Stepwise substitutions in a minibinder against a DUF3168 domain-containing protein

The target was a DUF3168 domain-containing protein from Bacillales.

Target sequence: MRMAEVESYVKSLVPHTYYAYSFPTTGRDDSVVILINGGFPTEETGVRRPSIQLLVRGTPNDKAGAEEMAYRLYDAMKFKRDFMIGETSVVEMKAMQSAPTWTGEDGAKRPIFSLNFETTIRN

Starting binder sequence: GNKEQRKELKKHLKRRFKELMEGFSPLAKMYVNSTLRSLVRYIDEISDEEFQEKKGDLADEENIKLTVRQTSPQFKLVMKRRGLKNS

All structures and binding outcomes described here were computed, and none was measured.

The first step made Y42V/E45D in helix 2 of the starting binder, which served as the template, the best design so far. Tyr42 had packed against target Met3, Ala20 and Tyr21, and Glu45 had formed a salt bridge with target Arg2. With Y42V/E45D, the binder was predicted to hold the target far less firmly. No reliable pose emerged. Both replacements were shorter and may have fallen short of their partners.

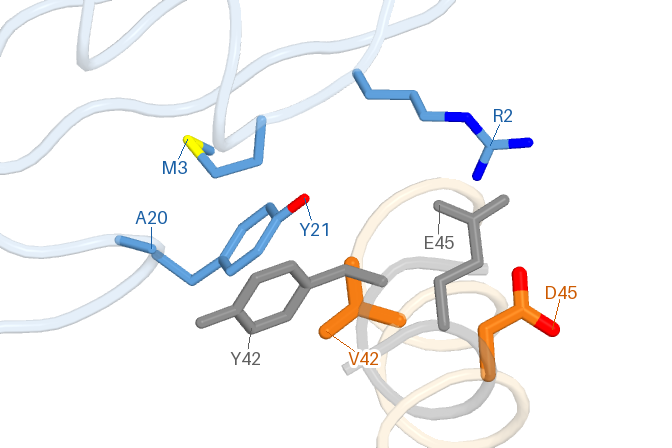
Y42V/E45D near target Arg2, Met3, Ala20 and Tyr21, with old side chains gray, new ones orange and target residues blue. These views use one predicted model apiece and draw its polar contacts as dashes; the text goes by what most predictions agree on, which may be fewer bonds.

The next step combined Y42E with D57N. In helix 3, Asp57 had rested on target Pro24 and hydrogen-bonded to the Thr25 backbone. Applied to the template, the pair was predicted to be highly detrimental to binding. The complex again could not be modelled with confidence. Replacing the Tyr42 ring with a charge on a largely nonpolar patch was a plausible cause, although D57N was not tested separately.

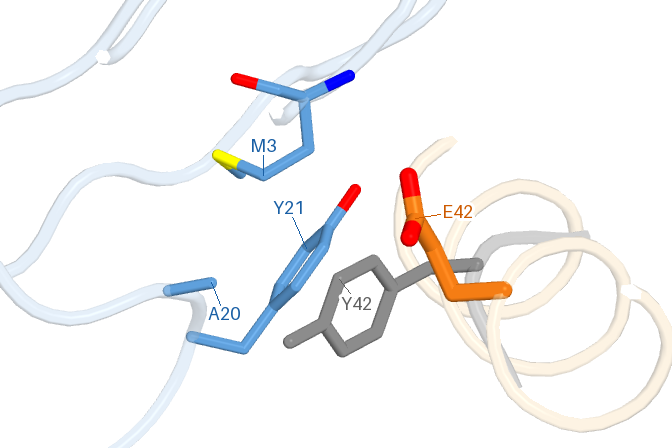
Y42E near target Met3, Ala20 and Tyr21, with the variant laid onto the template's pose.

L39K/R82Q altered helices 2 and 4. Leu39 had touched target Tyr21, while Arg82 had lain against target Phe40 and the like-charged Arg49 and paired with Glu118. The combination was computed to be unfavorable for binding. Lys39 still reached Tyr21, but Gln82 made no lasting contact, and binder Lys54 and Arg81 lost hydrogen bonds to the target backbone. Either the missing salt bridge or the new charge at position 39 could have been responsible.

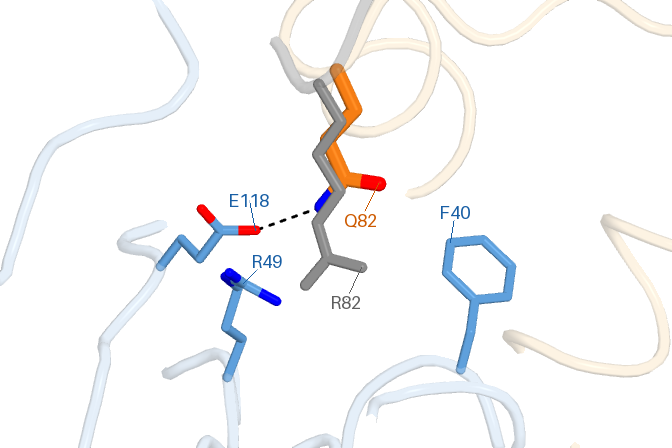
R82Q with target Phe40, Arg49 and Glu118.

L77V shortened a helix 4 side chain that had packed against target Asn116. The predicted verdict on this variant was detrimental. Val77 had no persistent partner, and binder Met30, Gln74 and Phe75 also lost packing. Valine has less reach than leucine and suits helices less well, which may have loosened the wider interface.

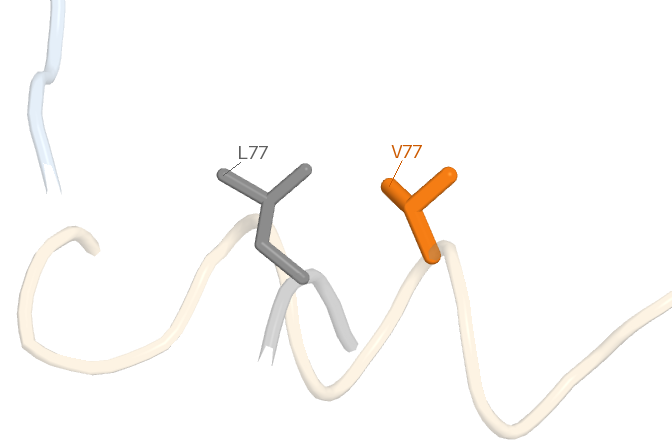
L77V, with the template laid onto the variant's pose and no target residue near enough to draw.

In the K54L/L84F step, helix 3 residue Lys54 had packed against target Ala20 and hydrogen-bonded to its backbone, and loop residue Leu84 had touched target Phe40. With these substitutions, the modelled binder held the target much less firmly. Leu54, whose side chain cannot donate a hydrogen bond, only grazed Ala20, and Phe84 found no stable contact. Binder Asn63, Leu66 and Thr67 lost packing too, suggesting that helix 4 had shifted.

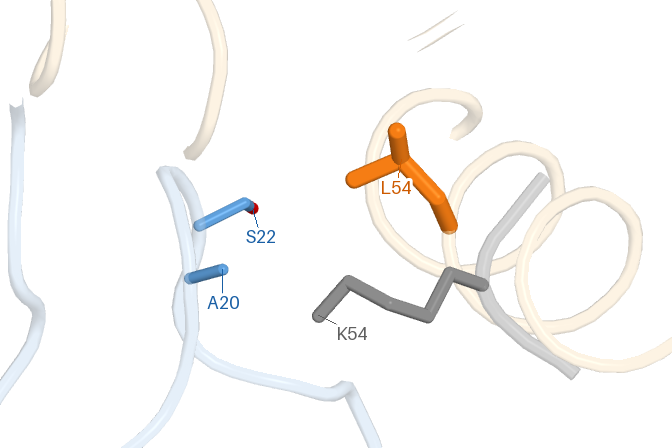
K54L with target Ala20 and Ser22.

N63I replaced a helix 4 asparagine that had packed against target Ser22 and hydrogen-bonded to the Phe23 backbone. This substitution was predicted to be severely detrimental to binding. It yielded no dependable pose. Isoleucine probably left the backbone group of the target loop unpaired, and its branched shape may also have fitted poorly.

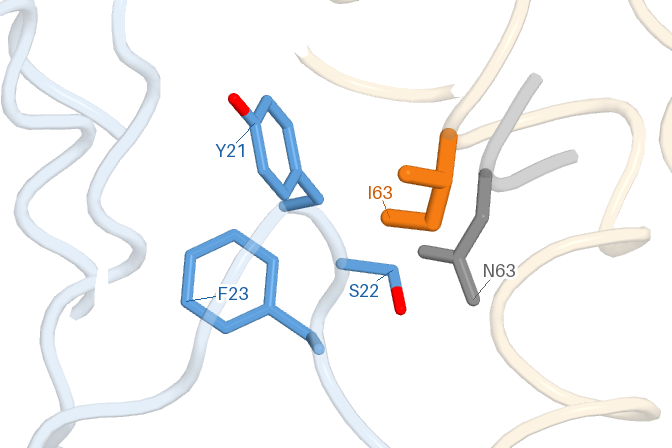
N63I with target Tyr21, Ser22 and Phe23.

D57R reversed the charge of the binder residue that had contacted target Pro24 and Thr25. It was computed to be roughly neutral for binding. Arg57 kept the Pro24 packing and hydrogen-bonded to Ser22 and the Ala20 backbone, while binder Lys54 lost its own bond to Ala20. One set of polar contacts appeared to have been traded for another, and the starting design remained the template.

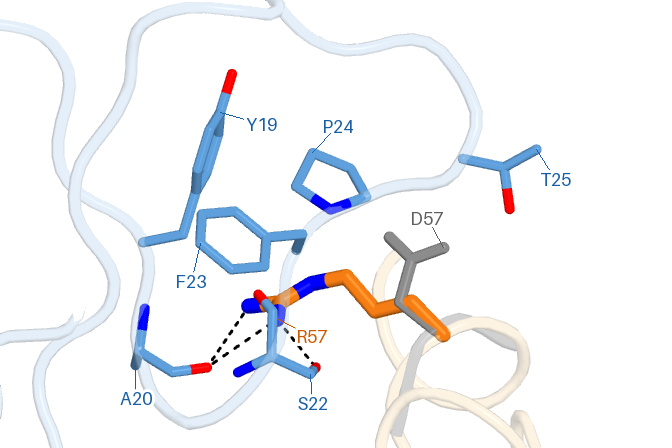
D57R with target Tyr19, Ala20 and Ser22 through Thr25.

T67M changed a helix 4 threonine that had packed against target Leu35. The predicted verdict was beneficial, and the variant became the template. Met67 touched target Tyr21 as well as Leu35, and binder Gln74 gained a hydrogen bond to target Ser51. The longer, flexible, nonpolar side chain probably filled the space between the ring and the leucine better than threonine had.

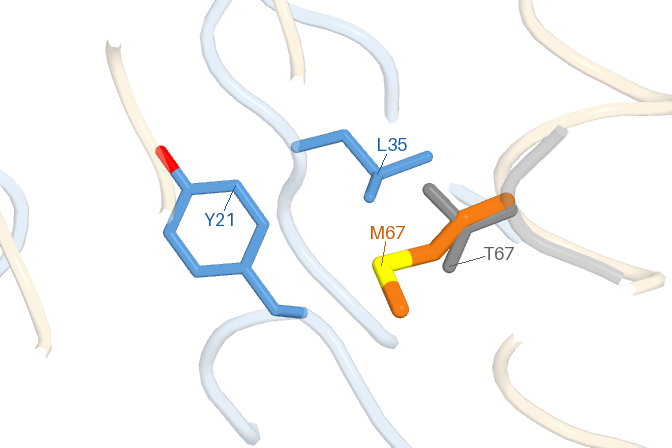
T67M with target Tyr21 and Leu35.

Y31M was then made in helix 2, where Tyr31 had packed against target Asn37 and Phe40, hydrogen-bonded to Ser51 and bonded through its backbone to Asn37. With Y31M, the binder was expected to hold the target less firmly. Met31 retained only the Phe40 contact, and binder Leu77 and Val78 lost their packing on target Met96. The site seemed to need the ring and hydroxyl that tyrosine offered together.

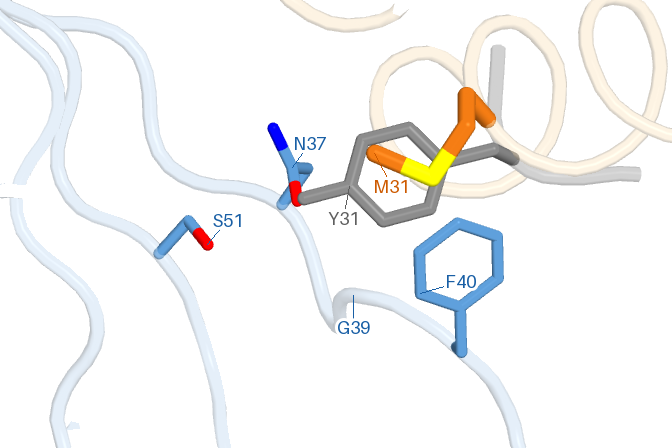
Y31M with target Asn37, Gly39, Phe40 and Ser51.

The following step made T35V/L66F. In helix 2, Thr35 had hydrogen-bonded to target Asn37, and in helix 4, Leu66 had sat against target Phe23, Leu55 and Ile112. The pair was predicted to be detrimental to binding. Val35 merely packed against Asn37, Phe66 gained no new partner, and binder Asn63 lost its bond to the Phe23 backbone. The missing hydroxyl, crowding by the larger ring, or both may have accounted for this.

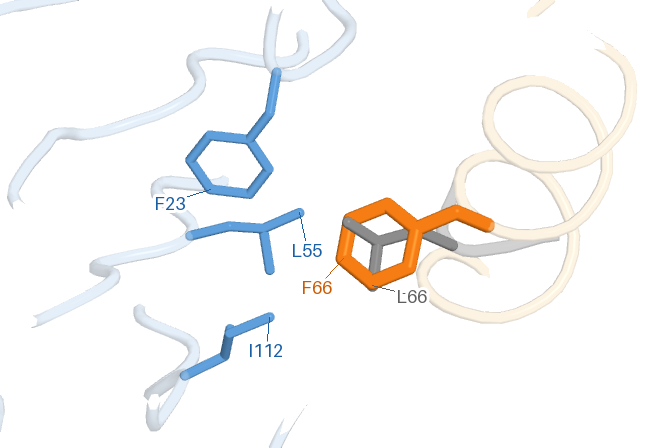
L66F with target Phe23, Leu55 and Ile112.

Y42M/Q70T changed the tyrosine on target Met3, Ala20 and Tyr21 along with Gln70 in helix 4, which had touched target Leu55 and Thr103 and bonded through its backbone to Gln53. The combination was computed to be strongly unfavorable for binding. Met42 no longer reached Met3, and Thr70 lost Thr103 while adding a hydrogen bond to Gln53. Every variant lacking Tyr42 had fared much worse, which suggested a need for the ring, although each carried a second substitution.

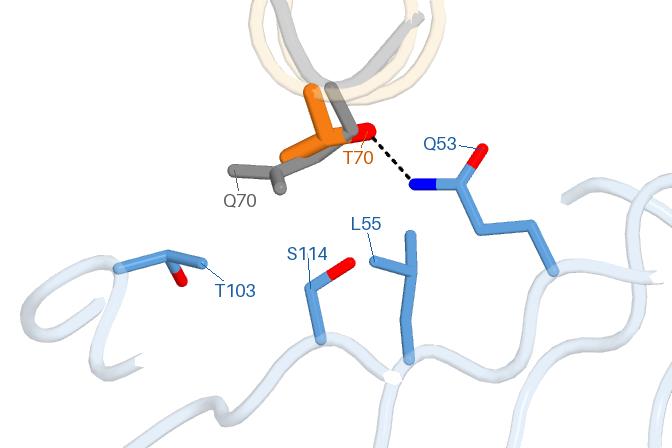
Q70T with target Gln53, Leu55, Thr103 and Ser114.

Next came S38N/P73Q. Ser38 in helix 2 had hydrogen-bonded to the target Ile36 backbone and, through its own backbone, to Tyr21, whereas Pro73 in helix 4 had made no consistent contact. The predicted verdict was strongly beneficial, and this variant became the template. Asn38 packed against Ile36, Gln73 still had no steady partner, and binder Gln70 gained hydrogen bonds to target Gln53 and Ser114 while leaving Thr103. Removing a proline may have let helix 4 sit more regularly, but neither substitution was tested alone.

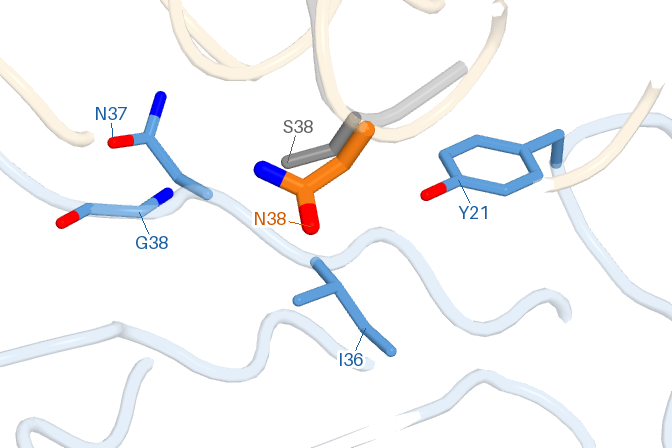
S38N with target Tyr21, Ile36, Asn37 and Gly38.

M30D/R37M involved helix 2, where Met30 had touched target Pro41 and Arg37 had not regularly met the target. With both substitutions, the modelled binder held the target about as firmly, and the template was retained. Neither new residue made a lasting contact, so the packing on Pro41 appeared dispensable.

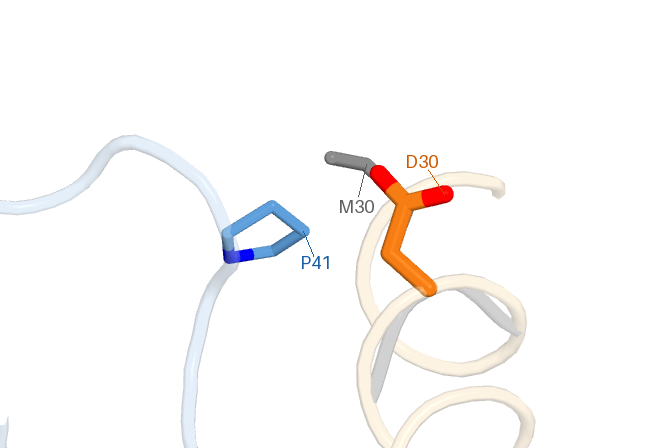
M30D with target Pro41.

L39W/R81K replaced the leucine on target Tyr21 and a helix 4 arginine that had packed against target Met96 and paired with Glu118. Applied to the template, it was predicted to be very detrimental to binding. Both new residues kept the same partners, although binder Gln70 lost its bond to target Ser114. The contacts did not explain so large an effect.

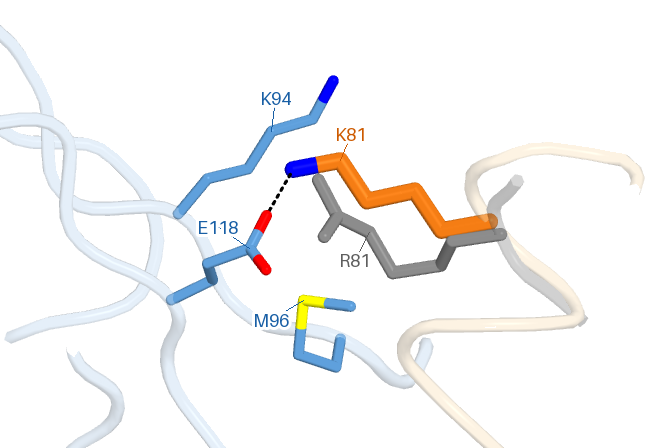
R81K with target Lys94, Met96 and Glu118.

S34K altered a helix 2 serine that had hydrogen-bonded to the backbones of target Gly38 and Gly39. It was computed to be unfavorable for binding. Lys34 only packed against Gly38, and the contacts of binder Tyr31, Thr35 and Asn38 rearranged. A small hydroxyl probably suited this close approach to the glycine loop better than a long charged chain.

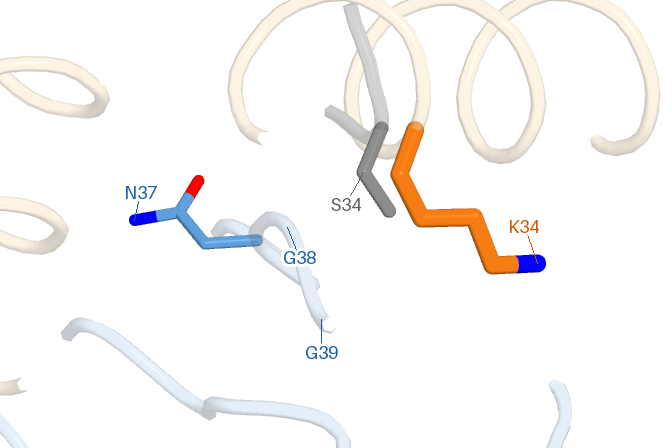
S34K with target Asn37, Gly38 and Gly39.

R41Q removed a helix 2 charge that had lain near the like-charged target Arg2. The predicted verdict was essentially inconsequential, and the template was kept. Gln41 made no persistent contact, so any repulsion had probably been weak. Binder Gln70 again lost its bond to target Ser114, here without evident cost.

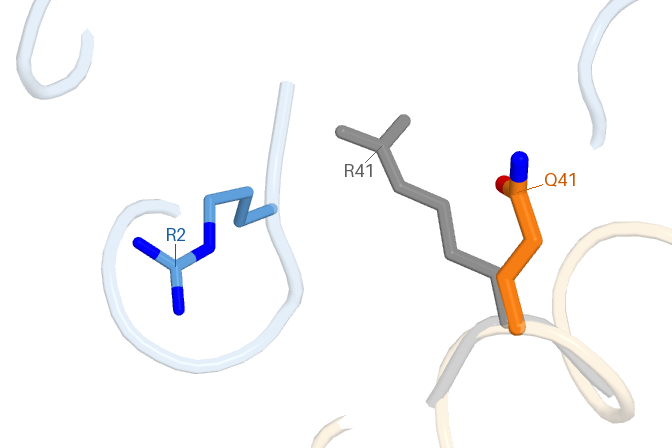
R41Q with target Arg2.

The best design overall carried S38N/T67M/P73Q. It had a confidently modelled interface and was predicted to bind far better than the starting design.

Final binder sequence: GNKEQRKELKKHLKRRFKELMEGFSPLAKMYVNSTLRNLVRYIDEISDEEFQEKKGDLADEENIKLMVRQTSQQFKLVMKRRGLKNS

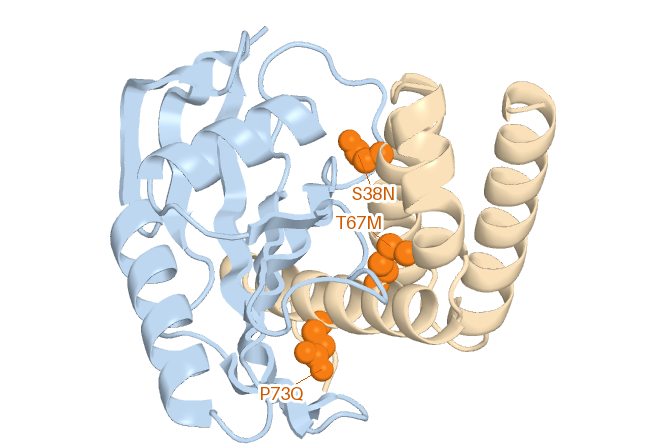
The final complex, with the target pale blue, the binder pale orange and side chains that differ from the start as orange spheres.

The predictions favored an interface carried mainly by binder helices 2 and 4. Single substitutions supported methionine at 67 against target Tyr21 and Leu35, tyrosine at 31 against Asn37, Phe40 and Ser51, and the reach of leucine at 77 toward Met96 and Asn116. They also supported compact hydrogen-bonding residues facing the target's loop backbones, namely Ser34 at Gly38 and Gly39, and Asn63 at Phe23.

Paired substitutions gave less certain support for an aromatic ring at 42 over target Met3, Ala20 and Tyr21, leucines at 39 and 66, polar Thr35, Lys54 and Gln70, and arginines at 81 and 82 beside target Glu118. Asn38 and Gln73 were favored together, while binder positions 30, 37, 41 and 57 tolerated at least one change. The predictions argued against shortening the side chains that packed at the core of the interface, and against replacing its small hydrogen-bonding residues with nonpolar or long ones.